# Shaping a minibinder against OLC1v1001544C1

The binder covers a mostly helical surface of OLC1v1001544C1, a protein from Oldenlandia corymbosa var. corymbosa, where nonpolar side chains lie among charged ones. Every structure and outcome described here is computed, not measured.

Target sequence: MSTPEKIQEKIAMEIYFAKKLRKEIQRVKELQRKNDEKEALILIGEMEAGIIKAQDLDLRQTELTRAFVKNMLKSLEDHKKQEENKEGVQSNAVPAQGNEDGN

Starting binder, 79 residues: QSAAYEFDALRRLGSFIAYIAALHDGELPEPPTPAQIRRALAFLRALKRLLDENYRNGAGASRRSRRDRDRDRDRDRDR

Folding the sequences together gives this model.
């Protein structure tokens, strides 16, 4: 009679399957996310090319593309701010010396 | 640093959207020019305005309705 051993093996098997299921759920979520982003990019590209109009999107497609466009705008604005900061720092270095007299 | 490298990697695609699509597919696109970035910003801002309007019209016409309230009520009652 190995009741404690049988219980321990059952618990270990349940933990193993739970971990495997969790891993598969995570894989599906990542594939869904990638597919959603790709769908958004395709729709945005078709709107840029004039193949479809924003008015032609259904509500789900509108939500998907709207969220993606919002993220893209934020990334571009952050990139623009970084370039402005670098230019400003470099420009200010010269006048501090007062070498304006140009000897 | 890393965000600046992604935008600098676009040159051949003609727009920021094409650059992002190429990165999403695992390609290594050419860096974008400043003109391409400005064009992408202008396009994306105009598109966001249209999508916001489309979202508001669609949500106001049908989806903003009783379904969300019924779902919340059913969840509270059942769960």

Each candidate makes replacements in the binder and is compared with the parent sequence, the best design up to that point.

## 1. What does Q1I+K48L do?

The pair is predicted to be harmless, and the parent sequence stays. Binder position 1 has no lasting target contact either way. In helix 3, leucine keeps the lysine's contacts with target V69 and L73 and also reaches target K70.

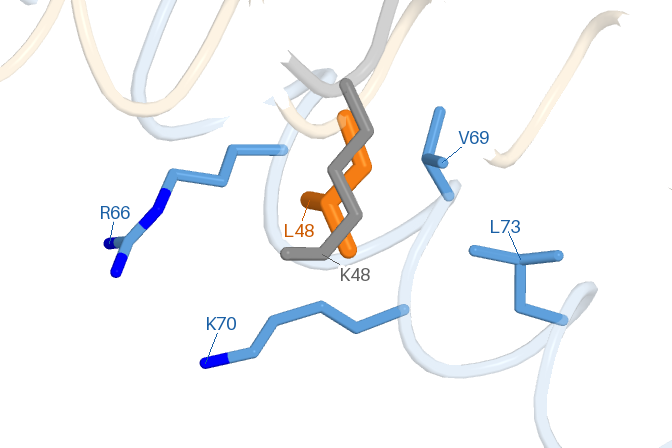
K48L beside target R66, V69, K70 and L73, with the old side chain gray, the new one orange and target residues blue. In every panel, a dashed line is a polar contact in that particular model; the text counts only contacts that most of the models share.

## 2. How does F16H fare?

It comes out ahead in the prediction and is carried forward. In helix 2, the phenylalanine lay against target L76, whereas the histidine's backbone hydrogen-bonds to target E48. Binder R11 gains a hydrogen bond to that glutamate's backbone, and binder I17 and F43 gain contacts with target L41 and I44, respectively. The smaller, polar ring may let this region settle differently.

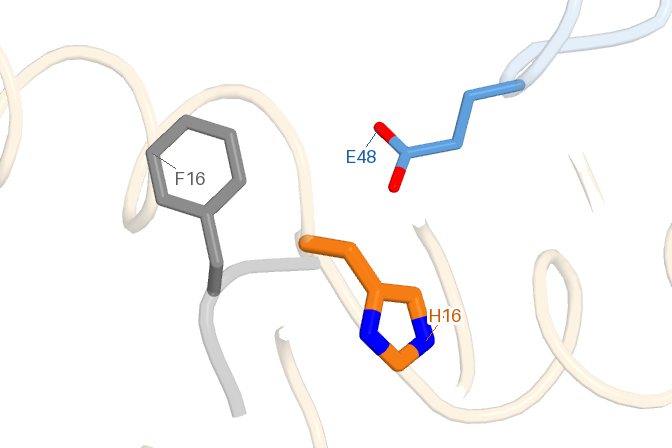
F16H near target E48, with the old binder laid onto the new pose.

## 3. What about K48L alone?

It ranks level with the parent sequence and is not kept. Both side chains touch target V69, K70 and L73, suggesting that the lysine's hydrocarbon stem matters more than its charge. Added contacts from binder L23 and R45 bring no evident advantage.

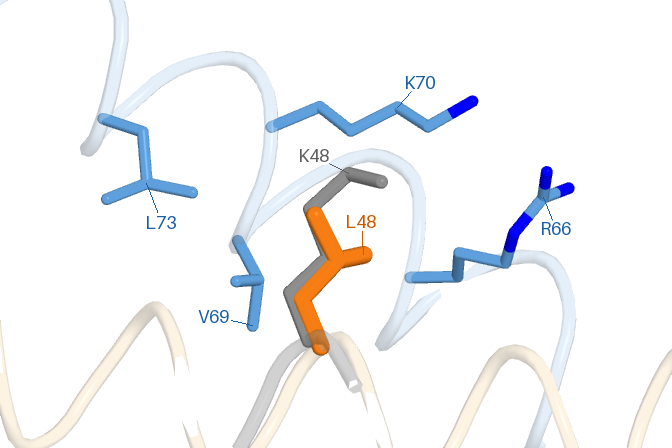
K48L with target R66, V69, K70 and L73.

## 4. What follows from F7Y+G14D+L47M?

The predicted effect is negative, so the parent sequence stands. In helix 1, Y7 loses the phenylalanine's contact with target M47. In helix 3, the new methionine still touches target M47 but gives up target I44 and V69. Loop residue 14 loses its faint touch on target E48, which aspartate could repel, and binder R11 lets go of E48 too. Any of the three could be responsible.

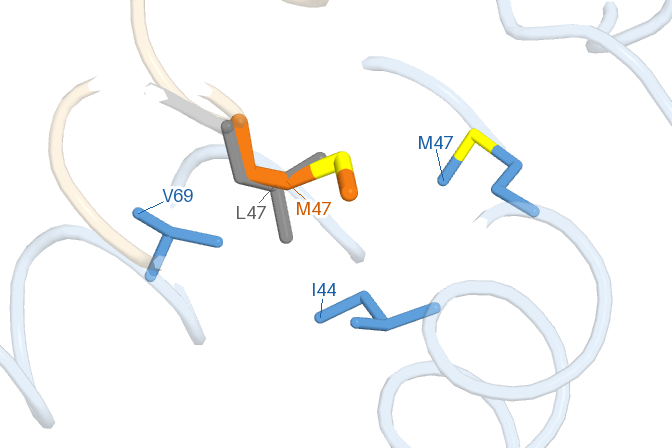
L47M with target I44, M47 and V69.

## 5. Where does H16Y+R45Y+L51E lead?

This candidate ranks far worse and is dropped. No reliable binding arrangement emerges, so only the old contacts are known: H16's backbone bonded to target E48, R45 formed a salt bridge with target E77, and L51 rested on target T65 and R66. Breaking a charge pair or burying a glutamate could be costly, but the causes cannot be separated.

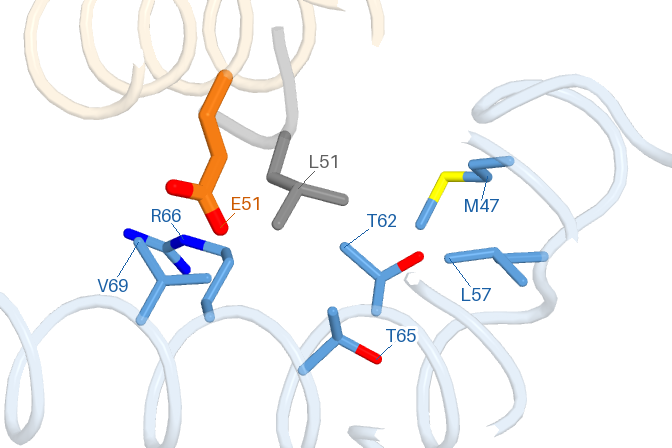
L51E near target M47, L57, T62, T65, R66 and V69, with the variant laid onto the earlier design's pose.

## 6. What happens with I20K?

It is expected to hurt and is set aside. The isoleucine in helix 2 lay against target M72, while lysine finds no stable partner. The binder shifts, separating F7 from target M47 and R11 from target E48. A charged side chain probably suits this nonpolar spot poorly.

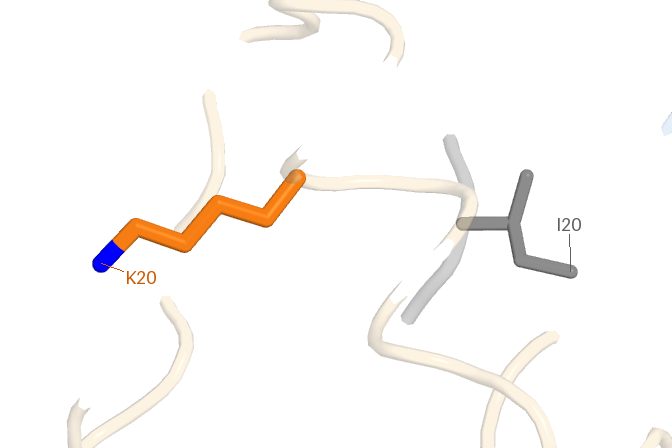
I20K, with the old binder laid onto the new pose and no target residue close enough to draw.

## 7. What is the effect of I37F?

It comes out behind in the prediction and is not adopted. The isoleucine in helix 3 only grazed target L76, H79 and K80, whereas phenylalanine sits against L76. These contacts do not explain the setback.

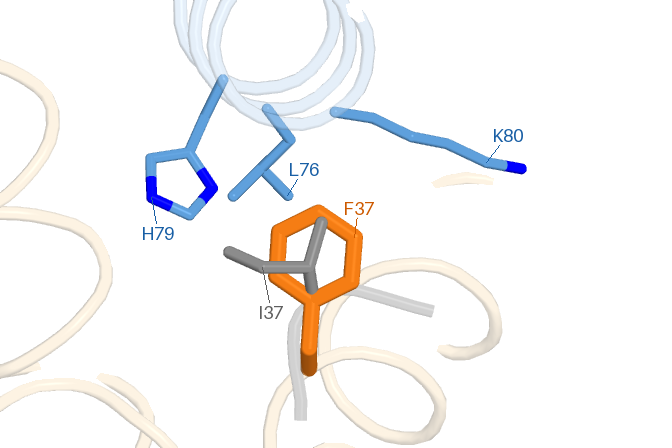
I37F with target L76, H79 and K80.

## 8. Does D52E change anything?

The predicted effect is neutral, leaving the parent sequence in place. Both acids form a salt bridge from helix 3 to target R66, so either length seems acceptable, although binder Y55 loses its contact with that arginine.

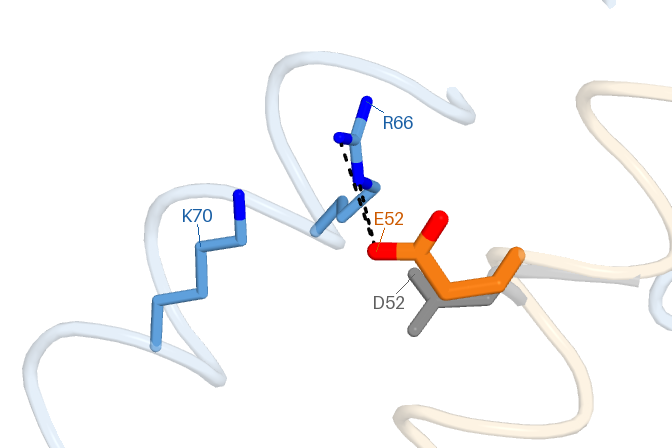
D52E with target R66 and K70.

## 9. How does G14R+L44T compare?

It ranks worse and is discarded. Loop residue 14 no longer brushes target E48, despite arginine's complementary charge. L44 in helix 3 met target V69, M72 and L73, and the smaller, polar threonine trades V69 for L76. The binder moves, and its F7 and R11 contacts disappear. A poorer nonpolar fit is plausible, but neither replacement is tested alone.

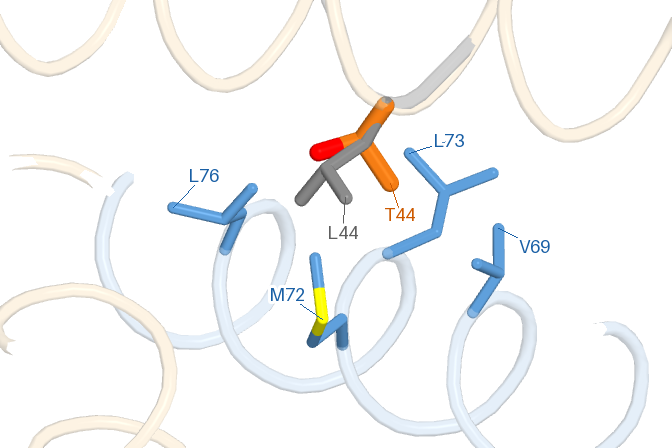
L44T with target V69, M72, L73 and L76.

## 10. What comes of L41G+F43W+L50K?

The combination is predicted to be harmful and goes no further. All three sit in helix 3. Glycine gives up the leucine's packing against target L76 and K80 and may weaken the helix. Tryptophan keeps the phenylalanine's contacts with target I44 and E48, while lysine only skims target A54, where leucine rested. The binder shifts and loses its F7 and R11 contacts, with no single replacement clearly to blame.

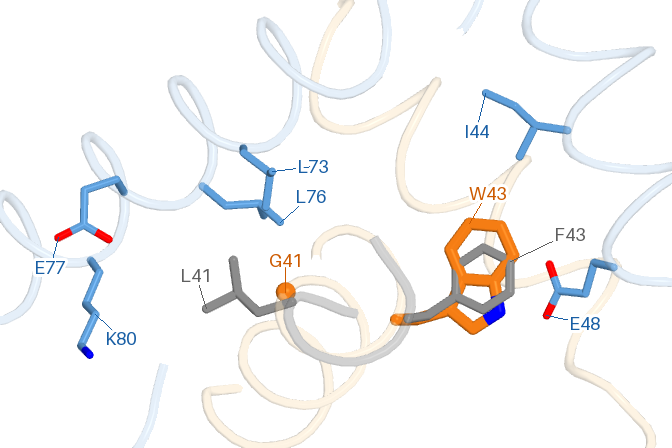
L41G and F43W with target I44, E48, L73, L76, E77 and K80.

## 11. What does K48L+G60P bring?

The prediction is essentially unchanged, and neither replacement is kept from this candidate. Leucine again matches the lysine's contacts with target V69, K70 and L73. Binder loop position 60 has no lasting target contact as glycine or proline.

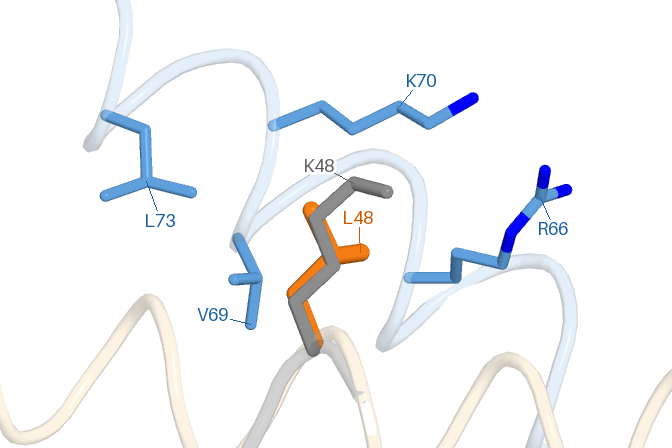
K48L alongside target R66, V69, K70 and L73.

## 12. How does I17A+E27D+G60P do?

The set is expected to help, and all three replacements enter the parent sequence. In helix 2, alanine sheds the isoleucine's packing against target L41 and E48 but keeps target I44 and the backbone hydrogen bond to E48. Binder H16 gains a further hydrogen bond to E48, perhaps because its smaller neighbor leaves room. Loop positions 27 and 60 make no steady target contact before or after, but their contribution cannot be excluded.

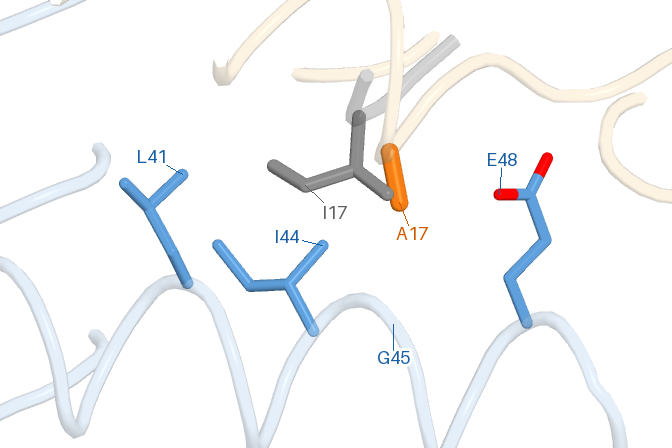
I17A with target L41, I44, G45 and E48.

## 13. What results from F7A+A17R+K48R?

The predicted effect is strongly negative, and the parent sequence stays. A7 loses the ring's contacts with target M47 and E48. R17 keeps its backbone bond to E48 but moves from target I44 to L41 and G45. R48 retains target L73 while losing V69 and K70. Binder R11 and L50 also lose their partners, so the damage may be shared.

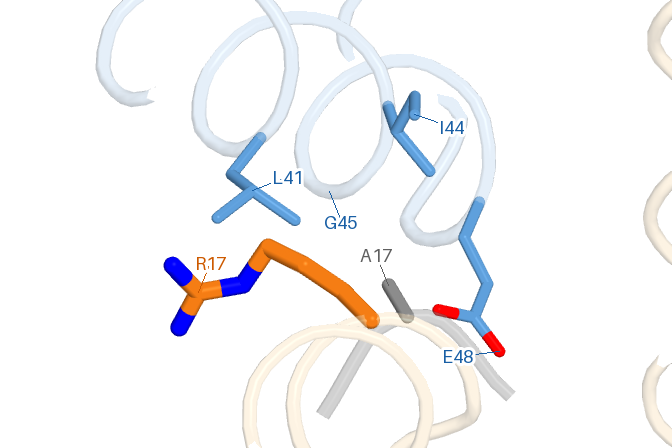
A17R with target L41, I44, G45 and E48.

## 14. What does F7M+I37V+D52G do?

It falls far behind in the prediction and is dropped. Methionine at binder position 7 fails to hold target M47 and E48, and binder R11 again leaves E48. V37 only grazes target H79, which isoleucine rested on. G52 removes the salt bridge to target R66. Losing both the ring and the charge pair offers a likely explanation, though neither is isolated.

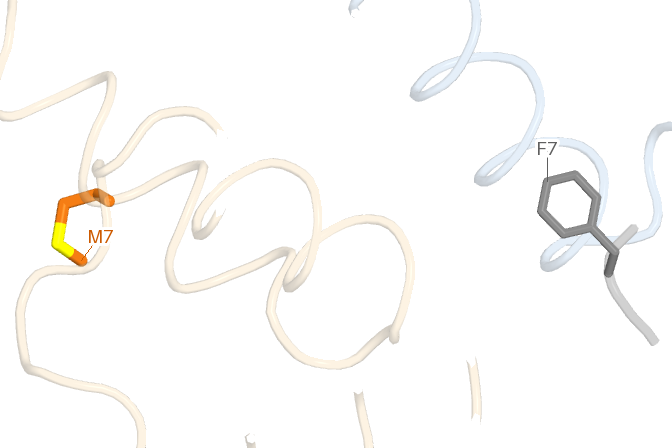
F7M, with the old binder laid onto the new pose and no target residue near enough to draw.

## 15. What difference does Y55V make?

It ranks about the same and is not retained. The tyrosine in helix 3 spread across target L59, T62, E63 and R66, while valine only brushes the last three. That broad contact apparently adds little to predicted binding.

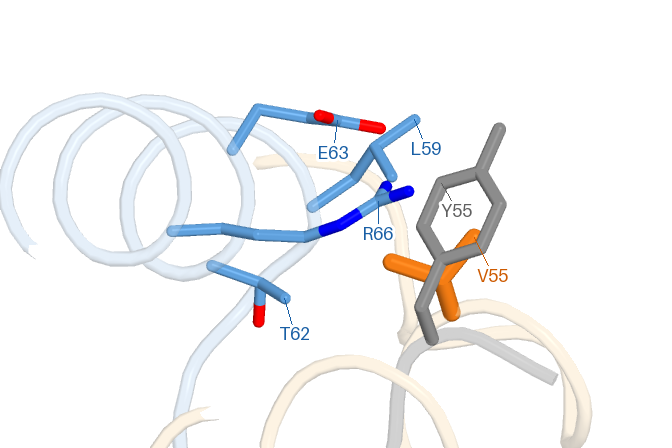
Y55V with target L59, T62, E63 and R66.

## 16. How does S15G+L23F fare?

The pair is predicted to be helpful, and both replacements are kept. The loop serine only grazed target E48 in the parent sequence, whereas glycine, which permits more backbone shapes, hydrogen-bonds to it through its backbone. In helix 2, phenylalanine keeps the leucine's contacts with target M72 and L76 and extends to S75 and H79. Binder P32 also reaches target H79. Either replacement, or both, could supply the gain.

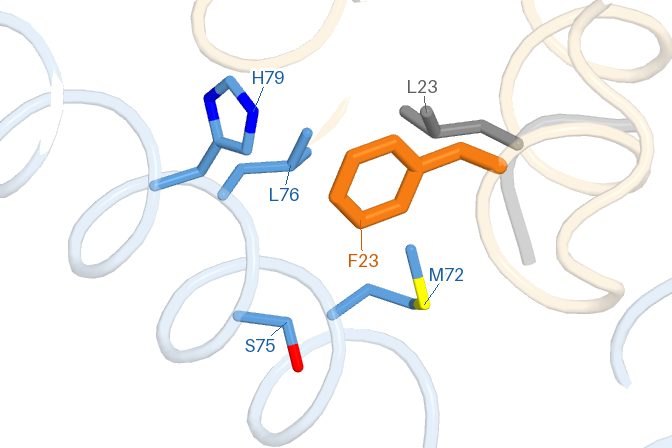
L23F with target M72, S75, L76 and H79.

## What does this target want from a binder?

The best design carries S15G+F16H+I17A+L23F+E27D+G60P. It ranks far better than the start and has a confidently predicted interface.

Final sequence: QSAAYEFDALRRLGGHAAYIAAFHDGDLPEPPTPAQIRRALAFLRALKRLLDENYRNGAPASRRSRRDRDRDRDRDRDR

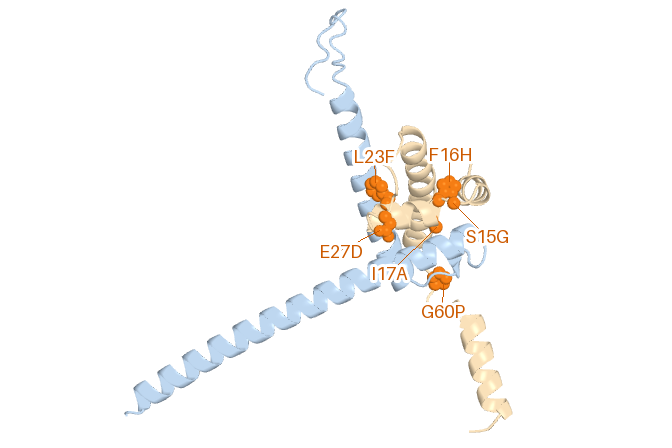
The whole final complex, with the target pale blue, the binder pale orange and side chains that differ from the start shown as orange spheres.

The predictions favor hydrogen bonds around target E48, supplied by binder R11, H16 and the backbone of residues 15 to 17. Histidine at 16 has direct support, while the small residues at 15 and 17 arrive with other replacements.

They also favor nonpolar cover: binder F7 on target M47, I20 and F23 around target M72, and L41, F43, L44 and L47 across target I44, V69, L73 and L76. Binder L50 and L51 extend this toward target A54 and T65. Among polar contacts, binder R45 pairs with target E77, either acid at 52 pairs with target R66, and binder H24 and N54, never varied, bond to target E37 and T62.

Binder position 48 tolerates leucine and 55 tolerates valine. The predictions argue against lysine at 20 and phenylalanine at 37. Less directly, they discourage replacing F7, shrinking L41 or L44, adding charge at 50 or 51, or removing the salt bridges.